Q: A lone phenylalanine sits among the aliphatic and polar side chains of a helical site on this Shewanella tetratricopeptide repeat protein. What does a nanobody need to bind there?

The target: MNMIKSFVNTAHLYRLGHEAEASVALRQCIDEMEKNYPEVIKRPTFGQIISPMLQAQERQDWLALADYLEYELPQLF

The starting nanobody: QLQLVESGGGLVQAGGSMRLSCAASRNTVLYIMGWHRQAPGKQRELVAKIISGGTNYADSVKGRFTISRDNTKNTVYLQMNSLKVEDTAVYYCAAISFGSGEQYWGQGTQVTVSS

The two are predicted to dock like this:
């Protein structure tokens, strides 16, 4: 599976304001990462990117979350 | 589904210390982990939360309680020092999933602080 395309597609949904659909897509990306890339998830560099993404989700900053999905998270794959 | 199991509660004298543990069935790095408590007749309240890279505490426990995480054991801890009778409650481990925001709860563990 091409994780980068999945992240970018999810980011696009957030930018379009389709937040419910985007959240479902993001859950699918997370499930795929846990299943197929457990070694990436264990790296400290993963935590450095995921921490601000979780904070963005908590404050509902969907455009910041989209920026992480499109430009930061793909660097690990 | 994420499963959470709390342990470490019990009876302790005021001024004492206690450490609670929350064992998770999977890696917690993709969750906001936290501790909540509920005293009899009161609403459940957030005590502490931990995200990769940061912690947050209720004002009533700042400086006395410390949340921490051991990712090799999928376990989150709450170190409680300088305990007060007012800290008596059932303490619950909680997790909020990345993406969906779904909440998961443990069964709770009783903490009783005697004067």
């Amino acid at each position: 599976m091409n994780m980068i395309k999945s992240f970018v597609n999810t980011a696009h949904l957030y930018r379009l304001g389709h937040e419910a659909e985007a959240s479902v897509a993001l859950r699918q990306c997370i499930d795929e990462m846990e299943k197929n890339y457990p070694e990436v998830i264990k790296r400290p560099t993963f935590g450095q990117i995921i921490s601000p993404m979780l904070q963005a989700q908590e404050r509902q900053d969907w455009l910041a979350l989209a920026d992480y999905l499109e430009y930061e998270l793909p660097q690990l794959f | 589904q994420l499963q959470l199991v709390e342990s470490g509660g019990g009876l302790v004298q005021a001024g004492g210390s206690m450490r609670l543990s929350c064992a998770a069935s999977r890696n917690t790095v993709l969750y906001i982990m936290g501790w909540h408590r509920q005293a009899p007749g009161k609403q459940r309240e957030l005590v502490a939360k931990i995200i990769s890279g940061g912690t947050n505490y209720a004002d009533s426990v700042k400086g006395r309680f410390t949340i921490s995480r051991d990712n090799t054991k999928n376990t989150v801890y709450l170190q409680m020092n300088s305990l007060k009778v007012e800290d008596t409650a059932v303490y619950y481990c909680a997790a909020i999933s990345f993406g969906s925001g779904e909440q998961y709860w443990g069964q709770g563990t009783q903490v009783t602080v005697s004067s």

A: Comparing variants gives some idea, though every structure, gain, loss and tie here is computed rather than measured. Numbering runs sequentially along each chain. Each trial edits the current lead, the best nanobody so far.

Q: Would I51→N bind less well than the starting design?

A: No, it is predicted to bind about as well. Position 51 is in CDR2, but neither version has a reliable placement on the target, so contacts cannot be compared. The start remains the current lead.

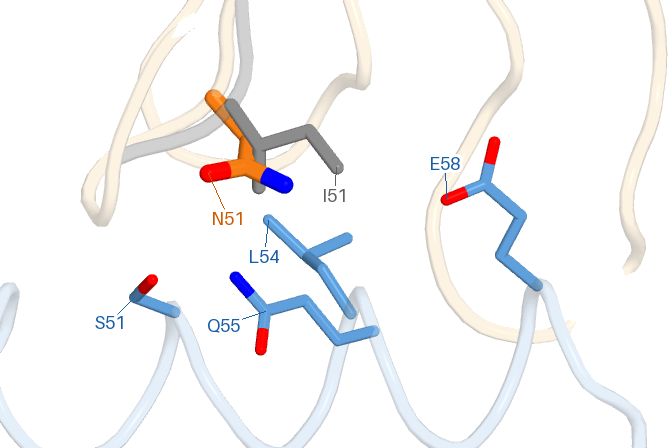
I51→N near target S51, L54, Q55 and E58, with the old side chain gray, the new one orange and target residues blue. Here and below, any dashes link polar atoms that lie close in one sampled model; the text follows the consensus of the predictions, so the two can differ.

Q: Would G99→L, in CDR3, make a stronger or a weaker candidate?

A: Weaker, the prediction suggests. Leucine adds bulk and restricts the backbone, but with the binding geometry unresolved, the cause is uncertain.

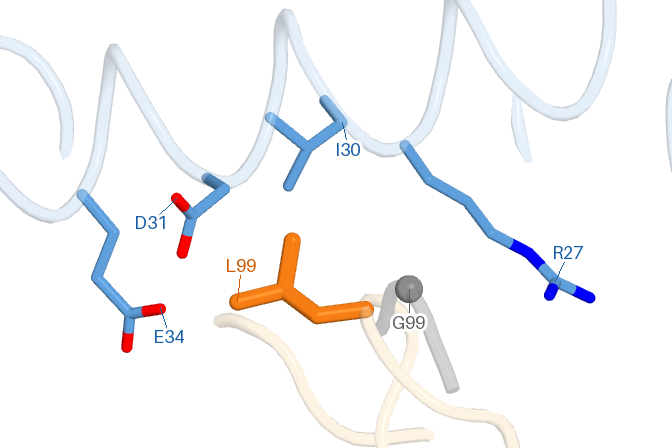
G99→L with target R27, I30, D31 and E34, the old binder laid onto the new pose.

Q: Does I51→V make a better or a worse binder?

A: Neither; predicted binding stays comparable. Trimming one carbon leaves the placement unsettled, and the edit is not kept.

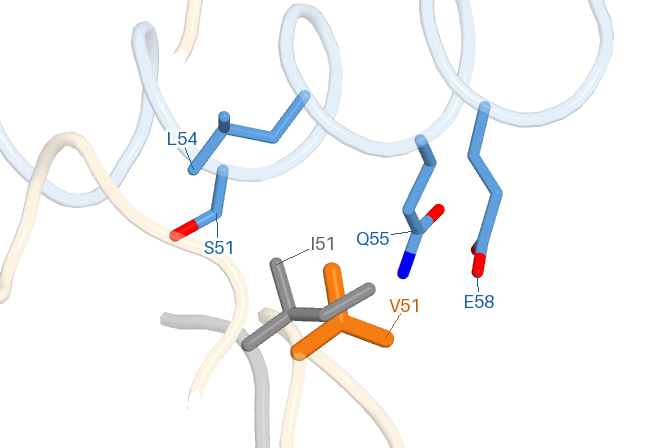
I51→V with target S51, L54, Q55 and E58.

Q: Is S52→R worse at binding than the current lead?

A: Yes, it is modelled as worse. A small CDR2 side chain becomes long and positive, with no dependable contacts to explain the loss.

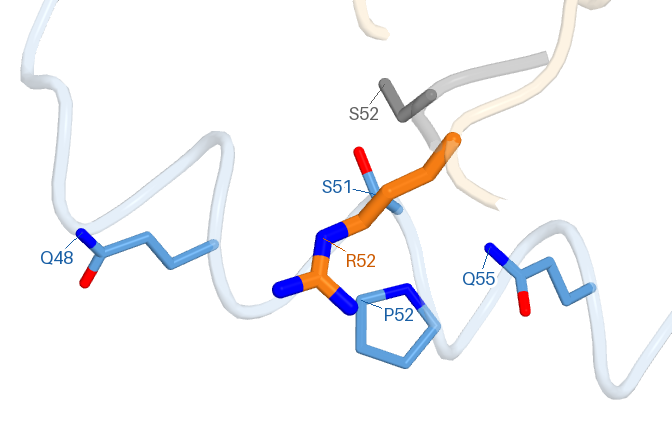
S52→R with target Q48, S51, P52 and Q55, the old binder laid onto the new pose.

Q: Does G99→Y do anything to binding?

A: Yes, it weakens predicted binding. An aromatic ring loses here as leucine does, again without a trustworthy pose.

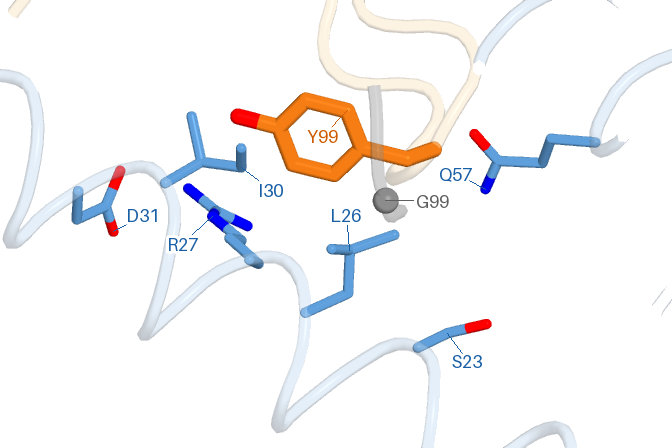
G99→Y with target S23, L26, R27, I30, D31 and Q57.

Q: True or false: with G99→S, the nanobody no longer binds as well.

A: True, it is expected to bind less well. The pose remains uncertain, but since even serine loses, CDR3 may need glycine's flexibility or lack of a side chain.

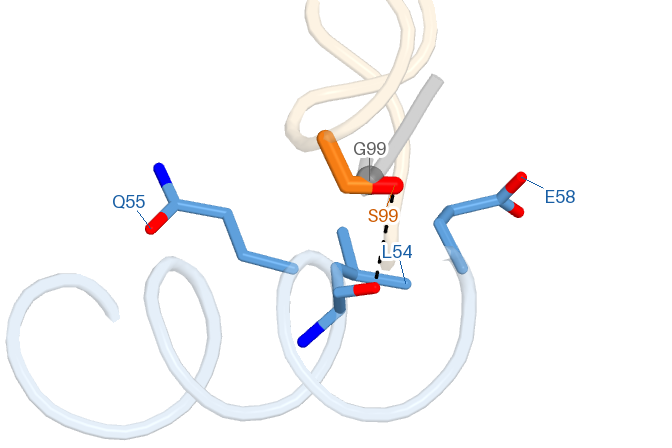
G99→S with target L54, Q55 and E58, the old binder laid onto the new pose.

Q: Would L30→F bind less well than the current lead?

A: No, it is predicted to bind better. The nanobody now has a credible pose, with its CDR1 F30 against target I30, M33, E34, I41 and F46. The broad ring probably fills this largely hydrophobic patch better than leucine. This variant becomes the current lead.

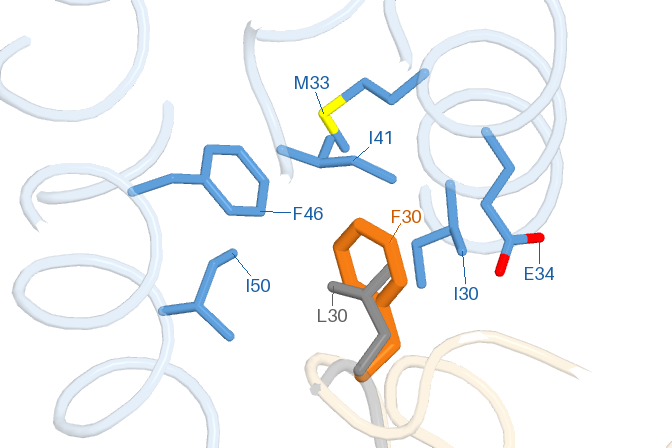
L30→F with target I30, M33, E34, I41, F46 and I50.

Q: Would F98→V, in CDR3, be a stronger or a weaker candidate?

A: Weaker, by prediction. Binder F98 rests against target L26, I30, M53, L54, Q57 and L65, whereas valine leaves the nanobody without a clear placement. It may be too short to reach that surface.

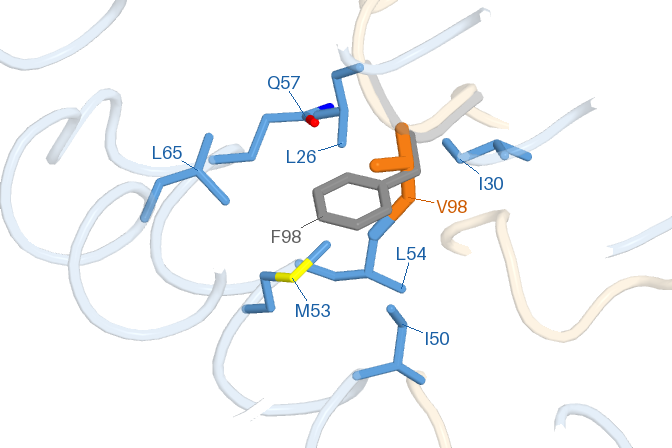
F98→V with target L26, I30, I50, M53, L54, Q57 and L65.

Q: Does F98→L give a better or a worse binder?

A: A far better one, as modelled. Leucine keeps the ring's contacts except target L65, and adds target I50 and a backbone hydrogen bond to target R27. Elsewhere, binder V29 meets target I50, while binder S52 eases off target S51. Leucine plausibly reaches further than valine and fits more easily than phenylalanine. The edit is kept.

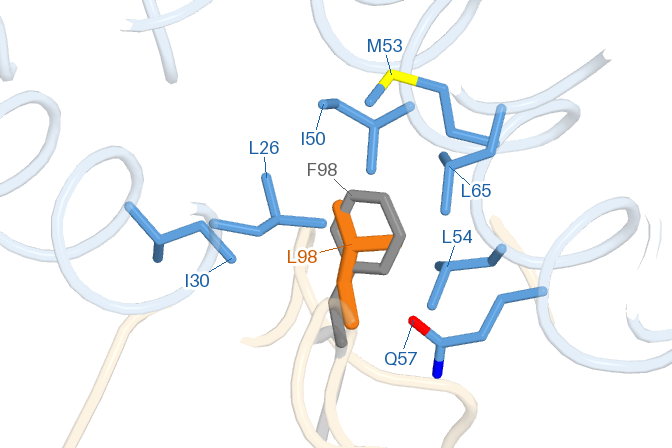
F98→L with target L26, I30, I50, M53, L54, Q57 and L65.

Q: Is Y31→D, in CDR1, worse than the current lead?

A: Yes, its computed binding is far worse. The tyrosine only grazes target R27 and L54, yet aspartate makes the whole pose uncertain. Such light contacts hardly explain that; a negative charge beside a hydrophobic surface may be costly.

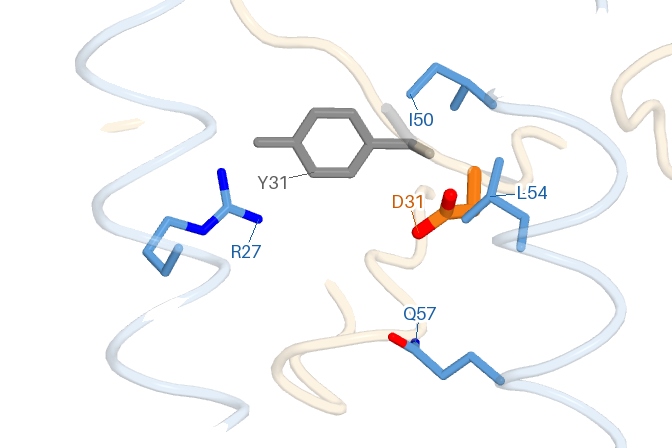
Y31→D with target R27, I50, L54 and Q57, the variant laid onto the earlier design's pose.

Q: Does T28→I affect binding at all?

A: Yes, it strengthens predicted binding and is carried forward. Neither residue at this CDR1 position touches the target consistently, but neighbouring binder N27 gains a hydrogen bond to target E34. The benefit may come indirectly, through loop shape.

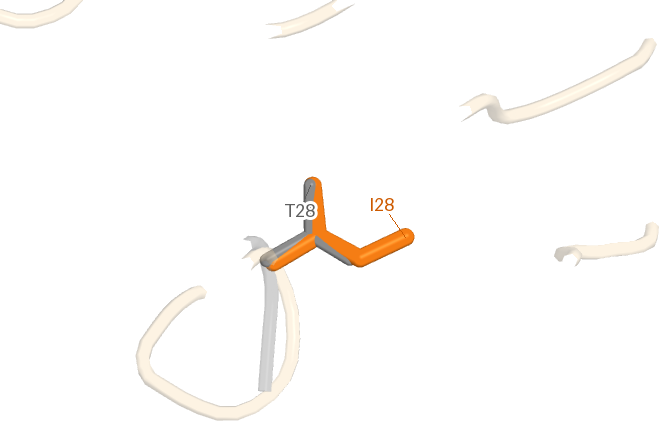
T28→I, with no target residue close enough to be drawn.

Q: True or false: with S52→A/L98→F, binding falls below the current lead's.

A: True, far below in the prediction. Serine and alanine at binder position 52 both just brush target G47 and S51. Phenylalanine at 98 picks up target Q57 and L65 but loses I50 and the backbone hydrogen bond to R27. The earlier comparison at 98 points toward the ring, though alanine's share is not isolated.

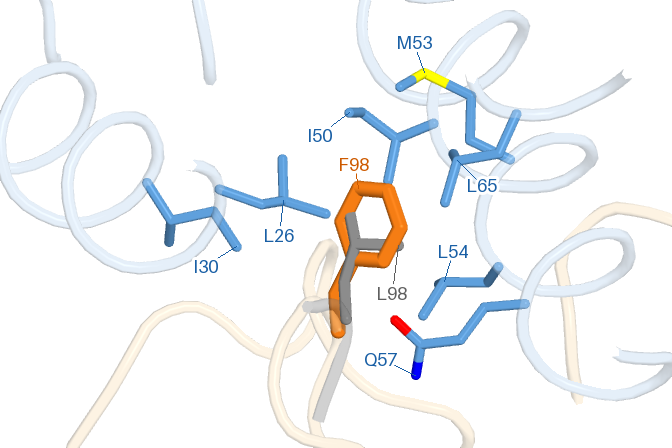
L98→F with target L26, I30, I50, M53, L54, Q57 and L65.

Q: Would Y31→S/I51→G bind less well than the current lead?

A: No, it is expected to bind better, and both edits are kept. Binder S31 skims target L54, where tyrosine also skims R27. Binder I51 lies against target S51, L54 and Q55, while glycine only grazes the first two. Binder V29 loses target I50, but hydrogen bonds appear from binder S52 to target E58 and from the binder's S100 backbone to target Q57. Less bulk may let the loops settle, though neither edit can take the credit alone.

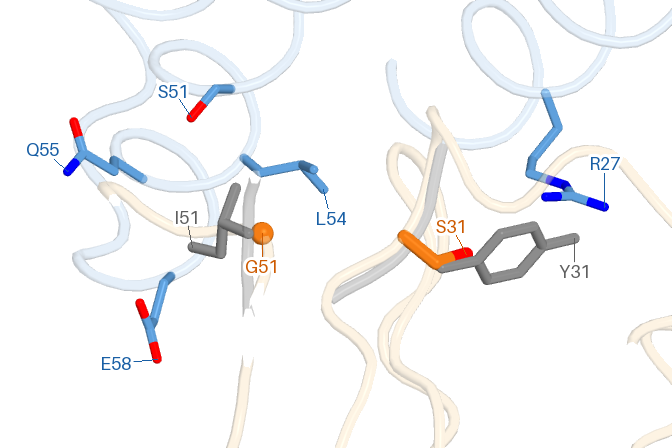
Y31→S/I51→G with target R27, S51, L54, Q55 and E58.

Q: Would S97→Q/G99→V, both in CDR3, be stronger or weaker?

A: Far weaker, it seems from the prediction. Both positions keep their backbone hydrogen bonds to target Q57, valine adds contact with target S23, L26 and R27, and binder V29 regains target I50. However, binder R26 loses its salt bridge to target D31, binder N27 its backbone hydrogen bond to target E34, and binder L98 its contact with target I50. Extra bulk may shift the loops, consistent with the other losses at 99, but the two edits cannot be separated.

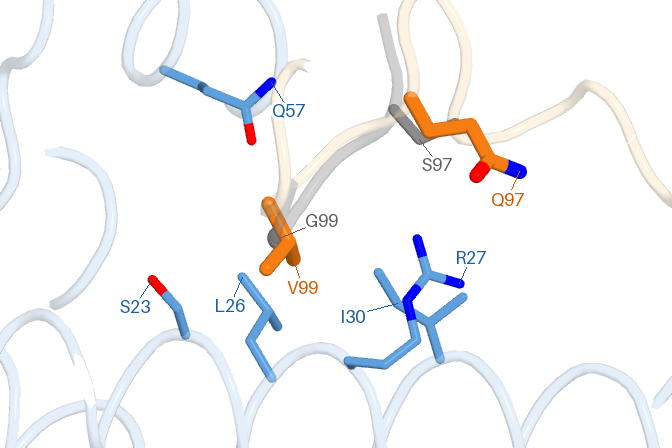
S97→Q/G99→V with target S23, L26, R27, I30 and Q57.

Q: Does N27→Y/V29→F, in CDR1, make a better or a worse binder?

A: A far worse one, as computed. Tyrosine still lies against target E34 and I41 but lacks asparagine's side-chain and backbone hydrogen bonds to E34. Phenylalanine touches target I41 as well as valine's partner, F46. The added packing apparently cannot repay the lost bonds, though either edit could be responsible.

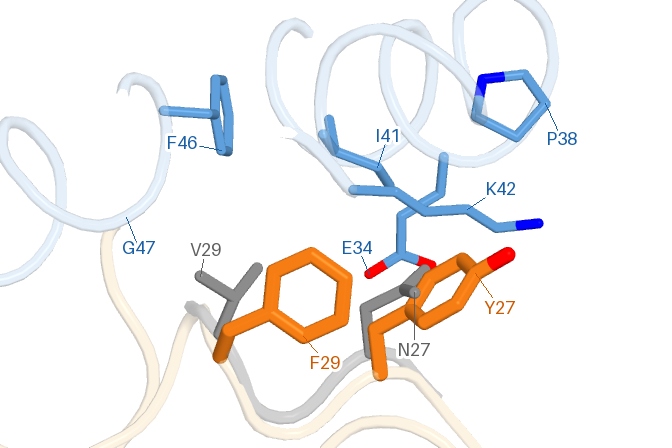
N27→Y/V29→F with target E34, P38, I41, K42, F46 and G47.

Q: Is V29→L worse at binding than the current lead?

A: Yes, it is predicted to be worse. Leucine keeps target F46 and reaches I41, while binder N27 loses its own contact with I41. The larger side chain may displace its neighbour, and valine stays.

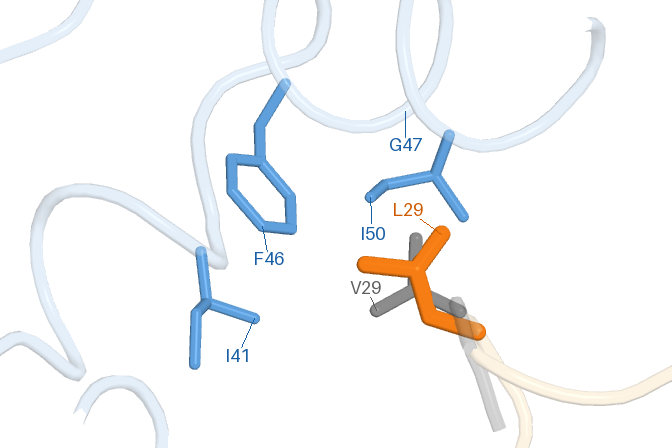
V29→L with target I41, F46, G47 and I50.

Q: Which design is best overall?

A: The one carrying T28→I/L30→F/Y31→S/I51→G/F98→L. It is predicted to bind far better than the start, with a confidently modelled interface.

Its sequence: QLQLVESGGGLVQAGGSMRLSCAASRNIVFSIMGWHRQAPGKQRELVAKIGSGGTNYADSVKGRFTISRDNTKNTVYLQMNSLKVEDTAVYYCAAISLGSGEQYWGQGTQVTVSS

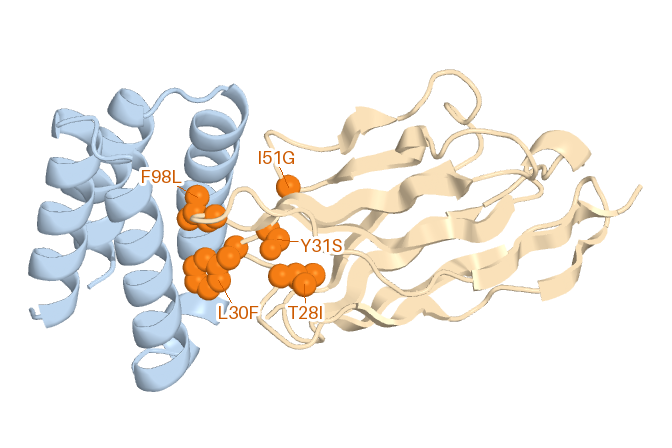
The whole final complex, with the target pale blue, the binder pale orange and side chains that differ from the start as orange spheres.

Q: What does this target want from a binder?

A: The predictions favor two hydrophobic anchors: an aromatic ring at binder position 30, against target I30, M33, I41, F46 and I50, and leucine at binder position 98, against target L26, I30, I50, M53 and L54.

Polar contacts surround them. Binder R26 forms salt bridges with target D31 and E34, despite the target's positive R27 nearby, and binder N27 hydrogen-bonds to E34. Binder K49 and S52 engage target E58. The backbone of binder G53 bonds to target S51, and those of binder S97, G99 and S100 to target Q57.

Elsewhere on the binder, the predictions favor isoleucine at 28, valine at 29, glycine at 99, and small residues at 31 and 51 together. They disfavor aspartate at 31, arginine at 52, valine or phenylalanine at 98, and added bulk that gains packing at the expense of the polar contacts to target D31 and E34.